# Nanobody variants against very short patch repair endonuclease

The target was very short patch repair endonuclease from Lactobacillaceae.

Target sequence: MAYEFKTDPRTSKRMSKVHSTEGKDEVIIRKILWKNGIHYRKNYKDLPGKPDIALTKYKVAVFIDGEFWHGYDWENYKKHIESNRDYWIPKIERNMKRDQEVNAKLKEMGWTVLRFWSKQVLKNPEYYAELIMVYTRSDE

Starting nanobody, numbered sequentially along the chain: QLQLVESGGGLVQAGGSLRLSCTASGSADVMGWFRQGPGKEREFVAVIKVSYGAANYVDSVKGRFTISRDNAKNTLYLQMNSLKSEDTAVYYCAAYSQDDNENTYWGKGTRVTVSS

Predicted starting complex, target first:
Amino acid sequence: MAYEFKTDPRTSKRMSKVHSTEGKDEVIIRKILWKNGIHYRKNYKDLPGKPDIALTKYKVAVFIDGEFWHGYDWENYKKHIESNRDYWIPKIERNMKRDQEVNAKLKEMGWTVLRFWSKQVLKNPEYYAELIMVYTRSDE
Amino acid sequence: QLQLVESGGGLVQAGGSLRLSCTASGSADVMGWFRQGPGKEREFVAVIKVSYGAANYVDSVKGRFTISRDNAKNTLYLQMNSLKSEDTAVYYCAAYSQDDNENTYWGKGTRVTVSS
């Protein structure tokens, strides 16, 4: 799923809209986990990157990333940023680097790291919930 | 770019069996099957953790379908038994890789028709 940016001067308004949709992705996943009896912490501050969902019993950390902030299809999207490039490109690349560093640190701590794109989660939330829950079965 | 190629679809009588295959061009952490029936949205069918075989299924196929993998061949299977007319769909292979920009990749699908 491609995330579009326009050269429109109203970029700030579109950023607000992107932020508001990210909460829905987490809520849908958490509801499915809860219905299946899976205990989790949300916005778990005790871990690098503060995962959106943490299954502490299974050491599974879940991030649900907004496509704009985290560089979905970045090599293609980067070429199409036409306005405020000096602001946006470094900001997004810094986020992508931080994501990689967080992933590495969590893996070093013995955690499984699952990082999903927000719009893909919204499109098929049952898949991503079942993907998370398959990691709870390795303890059986 | 990870590529997925499905095969094994066809026409089968209700109560019959089919085995779907999906060959992947590279490695993945989780693989799975989705299906899209006539006039319906694509729905989850099954998922498997590639490294140790743990699997989850949608309730409607539990006990009838088995997902499995041949890691040496990079091939995912879906054994479908006791097929019902409701199982008629295009079946899609999916793969998730933590290392590939955290994307889910999709195959082109293989058609399964269950007739009564």

All structures and effects on binding described here were computed by a structure prediction model, not measured.

## 1. N56F/E102D/N103I

N56F/E102D/N103I scored far below the starting design, which remained the reference. Originally, binder N56 hydrogen-bonded to target E130 and R137, binder E102 to target N103 and the R115 backbone, and binder N103 to target W117. The mutant could not be placed reliably, and no single mutation could be blamed.

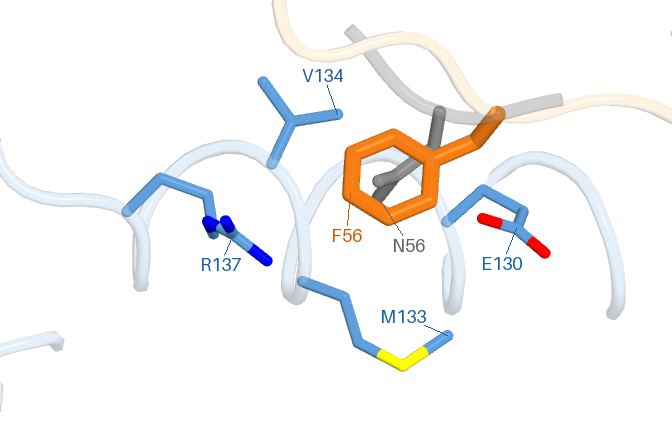
N56F near target E130 and R137, with the old side chain gray, the new one orange and target residues blue. Here and below, any dashes link polar atoms that lie close in one sampled model; the text goes by what most predictions agree on, which may be fewer bonds.

## 2. N56Y

With N56Y alone, predicted affinity fell. The binding geometry became uncertain, but a bulky ring was probably a poor substitute for the small amide that had linked target R137 with both the side chain and backbone of E130.

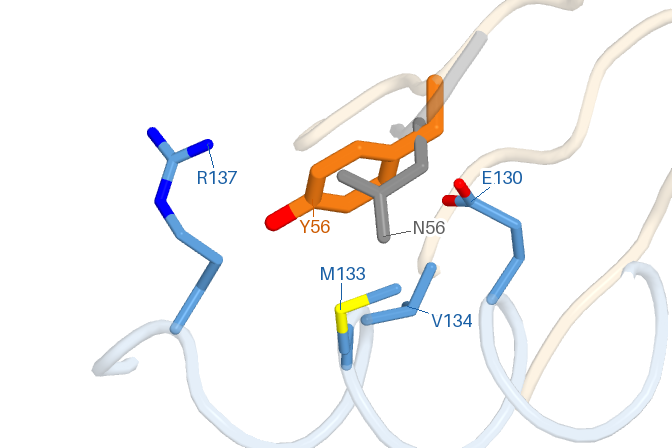
N56Y beside target E130, M133, V134 and R137.

## 3. V30Y/Y96N/N101M

V30Y/Y96N/N101M brought a large predicted loss. In the reference, binder V30 lay against target L131 and Y135, Y96 covered target L114, F116 and L131, and the N101 backbone bonded to target W117. No dependable complex emerged. Stripping an aromatic ring from a hydrophobic patch was one plausible cause, though it was not isolated.

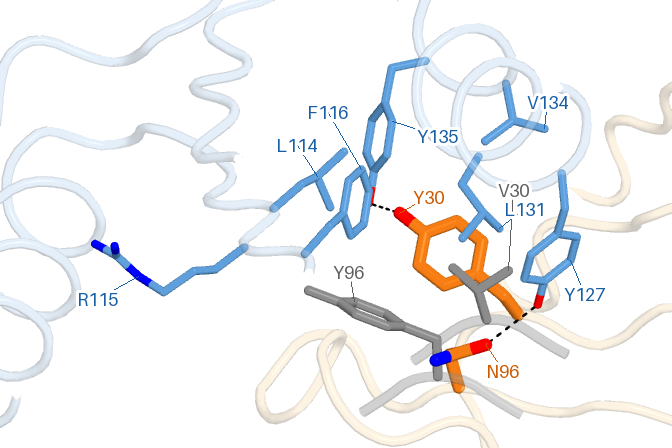
Y96N and V30Y with target L114, F116, L131 and Y135.

## 4. V30M/E102Y/N103I

V30M/E102Y/N103I scored level with the reference and was not kept. Binder M30 retained the hydrophobic contacts of valine. Y102 still engaged target N103 and R115 but lost the bond to the R115 backbone, while I103 gave up the bond to target W117. A new hydrogen bond from binder K49 to target Y135 may have compensated.

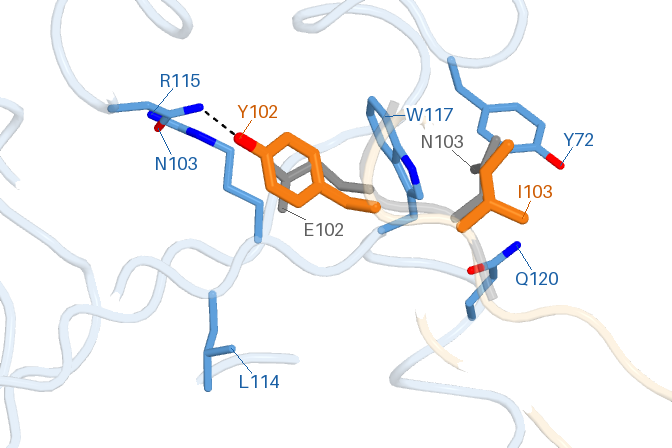
E102Y and N103I with target N103, R115 and W117.

## 5. N56D

Predicted affinity fell sharply with N56D. Aspartate is close to asparagine in size, but is negatively charged and lacks its hydrogen-bond donor. Repulsion from target E130 was a likely explanation, although there was no trustworthy pose to confirm it.

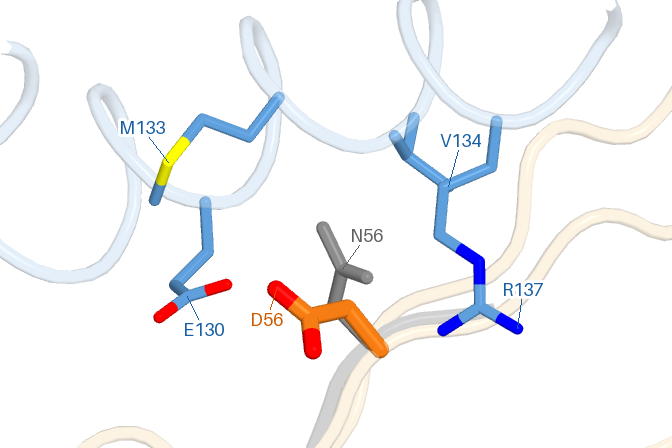
N56D laid onto the earlier design's pose, beside target E130 and R137.

## 6. Y52D

Y52D scored above the reference and replaced it. The tyrosine had rested on target S138, whereas the aspartate only grazed target D139. These contacts did not explain the improvement.

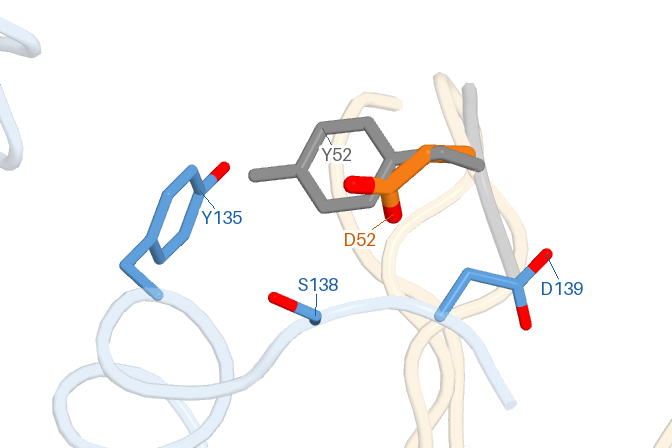
Y52D near target Y135, S138 and D139.

## 7. N56H/Y96D

Against the new reference, N56H/Y96D gave a large predicted loss. The mutant's placement was unreliable. Histidine may have disrupted the bonds to target E130 and R137, and aspartate would have brought a charge to the target's hydrophobic L114, F116 and L131. Either could have contributed.

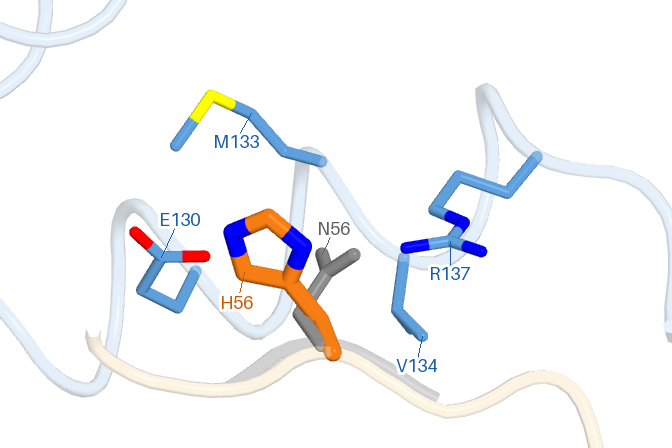
N56H laid onto the earlier design's pose, beside target E130 and R137.

## 8. A54N/Y96W/E102G

Predicted affinity rose with A54N/Y96W/E102G, which became the reference. Binder N54 lay against target R137 and bonded to its backbone, where alanine had made only marginal contact. W96 covered target L114, F116 and L131 with a larger ring system but lost tyrosine's bond to the R115 backbone. Binder Q98 took up that partner, leaving the backbone of target V113. G102, like the glutamate in the preceding reference, made little contact. Credit could not be divided among the three mutations.

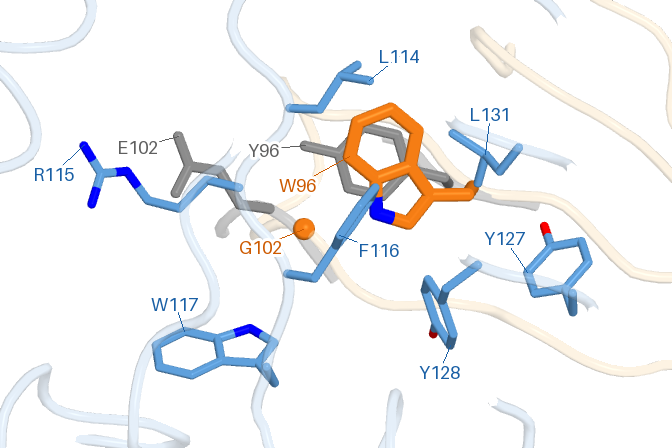
Y96W and E102G with target L114, R115, F116, W117 and L131.

## 9. A94L/N103I

A94L/N103I produced a predicted gain and was carried forward. Binder L94 reached target Y127, where alanine had lacked a steady partner. I103 lost asparagine's hydrogen bond to target Q120 and found no lasting replacement. The added hydrophobic contact seemed the likelier cause, though this pair alone could not establish that.

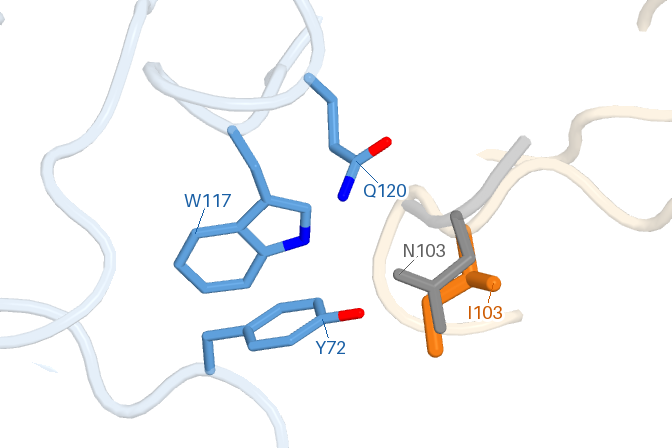
N103I near target Y72, W117 and Q120.

## 10. W96Y/G102I/I103N

W96Y/G102I/I103N left predicted affinity about unchanged, and the reference stood. Binder Y96 and N103 both bonded to the target R115 backbone, while I102 met target Y72 and D73 and bonded through its backbone to W117. Binder N54 and N101 also gained hydrogen bonds. The extra polar contacts brought no net benefit, perhaps because they merely replaced bonds to water.

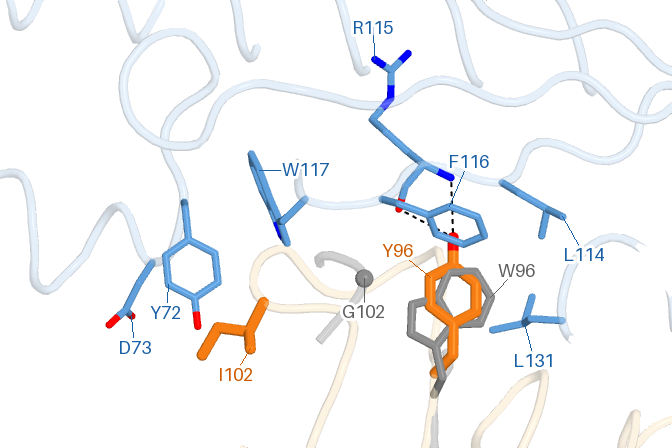
W96Y and G102I with target Y72, D73, R115, F116 and W117.

## 11. N54R/N56Y/Q98G

N54R/N56Y/Q98G scored far below the reference. Binder position 54 shifted from target R137 to S138. Y56 bonded to target R137 and touched E130, but lacked asparagine's hydrogen bonds to that glutamate. G98 lost hold of target R115. Binder F44 also parted from target E126 and Y127, and binder V47 from E130, suggesting a wider disturbance along the target helix.

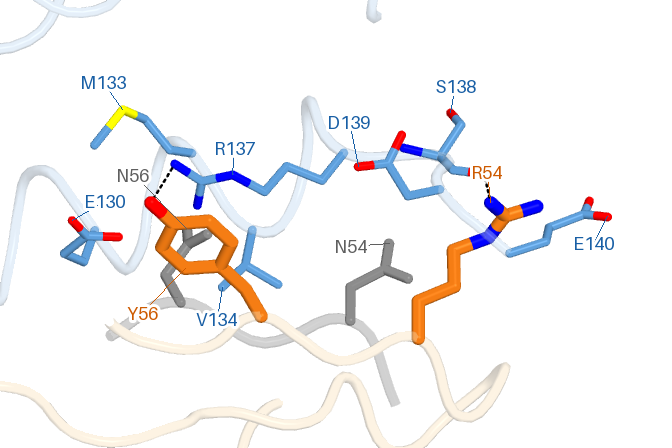
N56Y and N54R with target E130, V134, R137 and S138.

## 12. L94A/G102I

A large predicted loss followed L94A/G102I. Shortening binder L94 removed its contact with target Y127, while I102 settled against target W117 and formed a backbone hydrogen bond to it. Since I102 had been tolerated in mutant 10, the missing leucine was the stronger suspect.

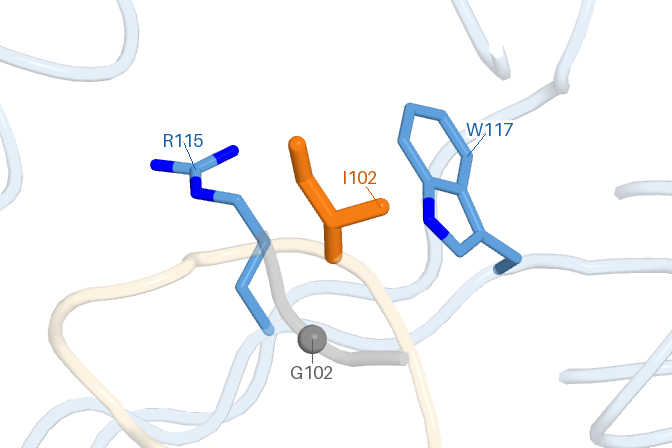
G102I beside target R115 and W117.

## 13. I103N

I103N alone scored about the same as the reference and was not adopted. Isoleucine had no steady partner, and asparagine only brushed target Y72, W117 and Q120. This indifference pointed to A94L as the source of the predicted gain in mutant 9.

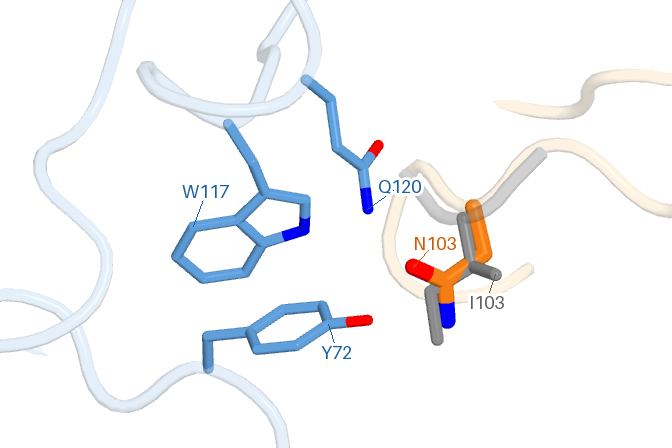
I103N near target Y72, W117 and Q120.

## 14. L94A/W96Y

Predicted affinity fell with L94A/W96Y. Binder Y96 kept the hydrophobic contacts of tryptophan and regained the bond to the target R115 backbone, but A94 again fell short of target Y127. This supported a role for leucine, although the contacts did not explain why the loss was smaller than in mutant 12.

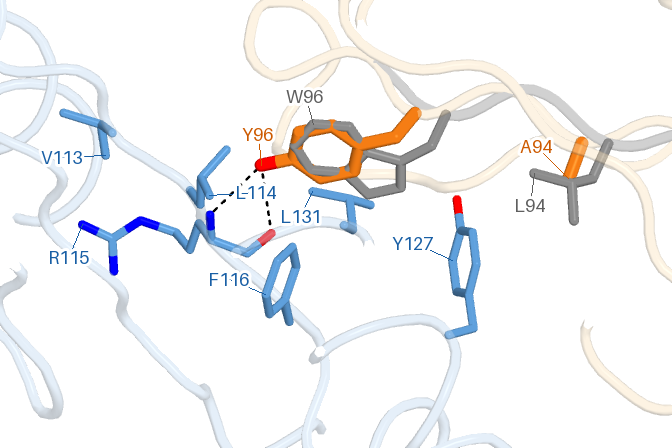
W96Y and L94A with target L114, R115, F116, Y127 and L131.

## 15. D29N/N54D

D29N/N54D scored below the reference. Binder position 29 still only skimmed target Y135, and position 54 still rested on target R137, so the contacts offered no explanation. Moving a negative charge toward the target's acidic D139 and E140 may have hurt, but neither mutation was tested alone.

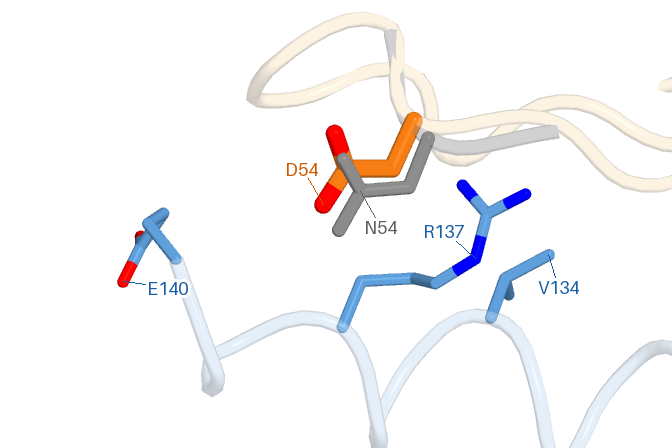
N54D near target V134, R137 and E140.

## The best design and what the target favored

Mutant 9 was the best overall. It carried Y52D/A54N/A94L/Y96W/E102G/N103I, scored far above the start and had a confidently predicted interface.

Final sequence: QLQLVESGGGLVQAGGSLRLSCTASGSADVMGWFRQGPGKEREFVAVIKVSDGNANYVDSVKGRFTISRDNAKNTLYLQMNSLKSEDTAVYYCLAWSQDDNGITYWGKGTRVTVSS

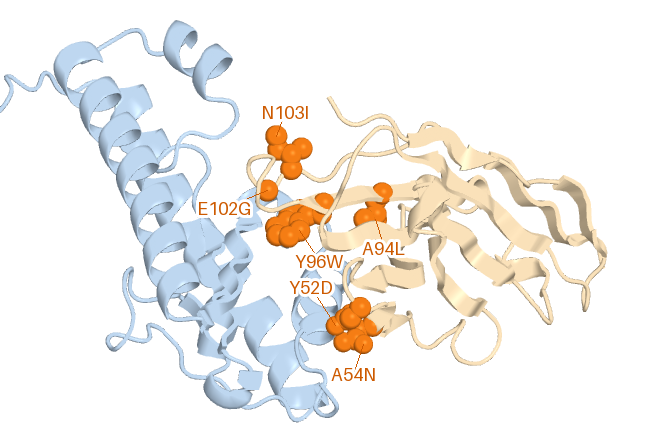
The final complex, with the target pale blue, the binder pale orange and side chains that differ from the start as orange spheres.

The predictions favored hydrophobic coverage of the target helix around Y127 and L131 and of the strand bearing L114 and F116. Leucine suited binder position 94, and an aromatic residue suited 96, with tryptophan retained but not clearly superior to tyrosine. Binder V30, F34, F44, V47 and K49 completed the surface against the helix, though none was varied alone.

Among polar contacts, the clearest preference was for binder N56, a small neutral amide facing target E130. The best design also set N54 against target R137, bonded Q98 to the target R115 backbone, and bonded the N101 backbone and T104 to target W117 and Y127, respectively. Binder positions 102 and 103 appeared more permissive, and aspartate was preferred to tyrosine at 52.

The predictions argued against bulky or acidic residues at 56 and, from combined mutations only, against alanine at 94 or small polar residues at 96. They favored keeping the hydrophobic cover and the E130 bonds over simply adding hydrogen bonds elsewhere.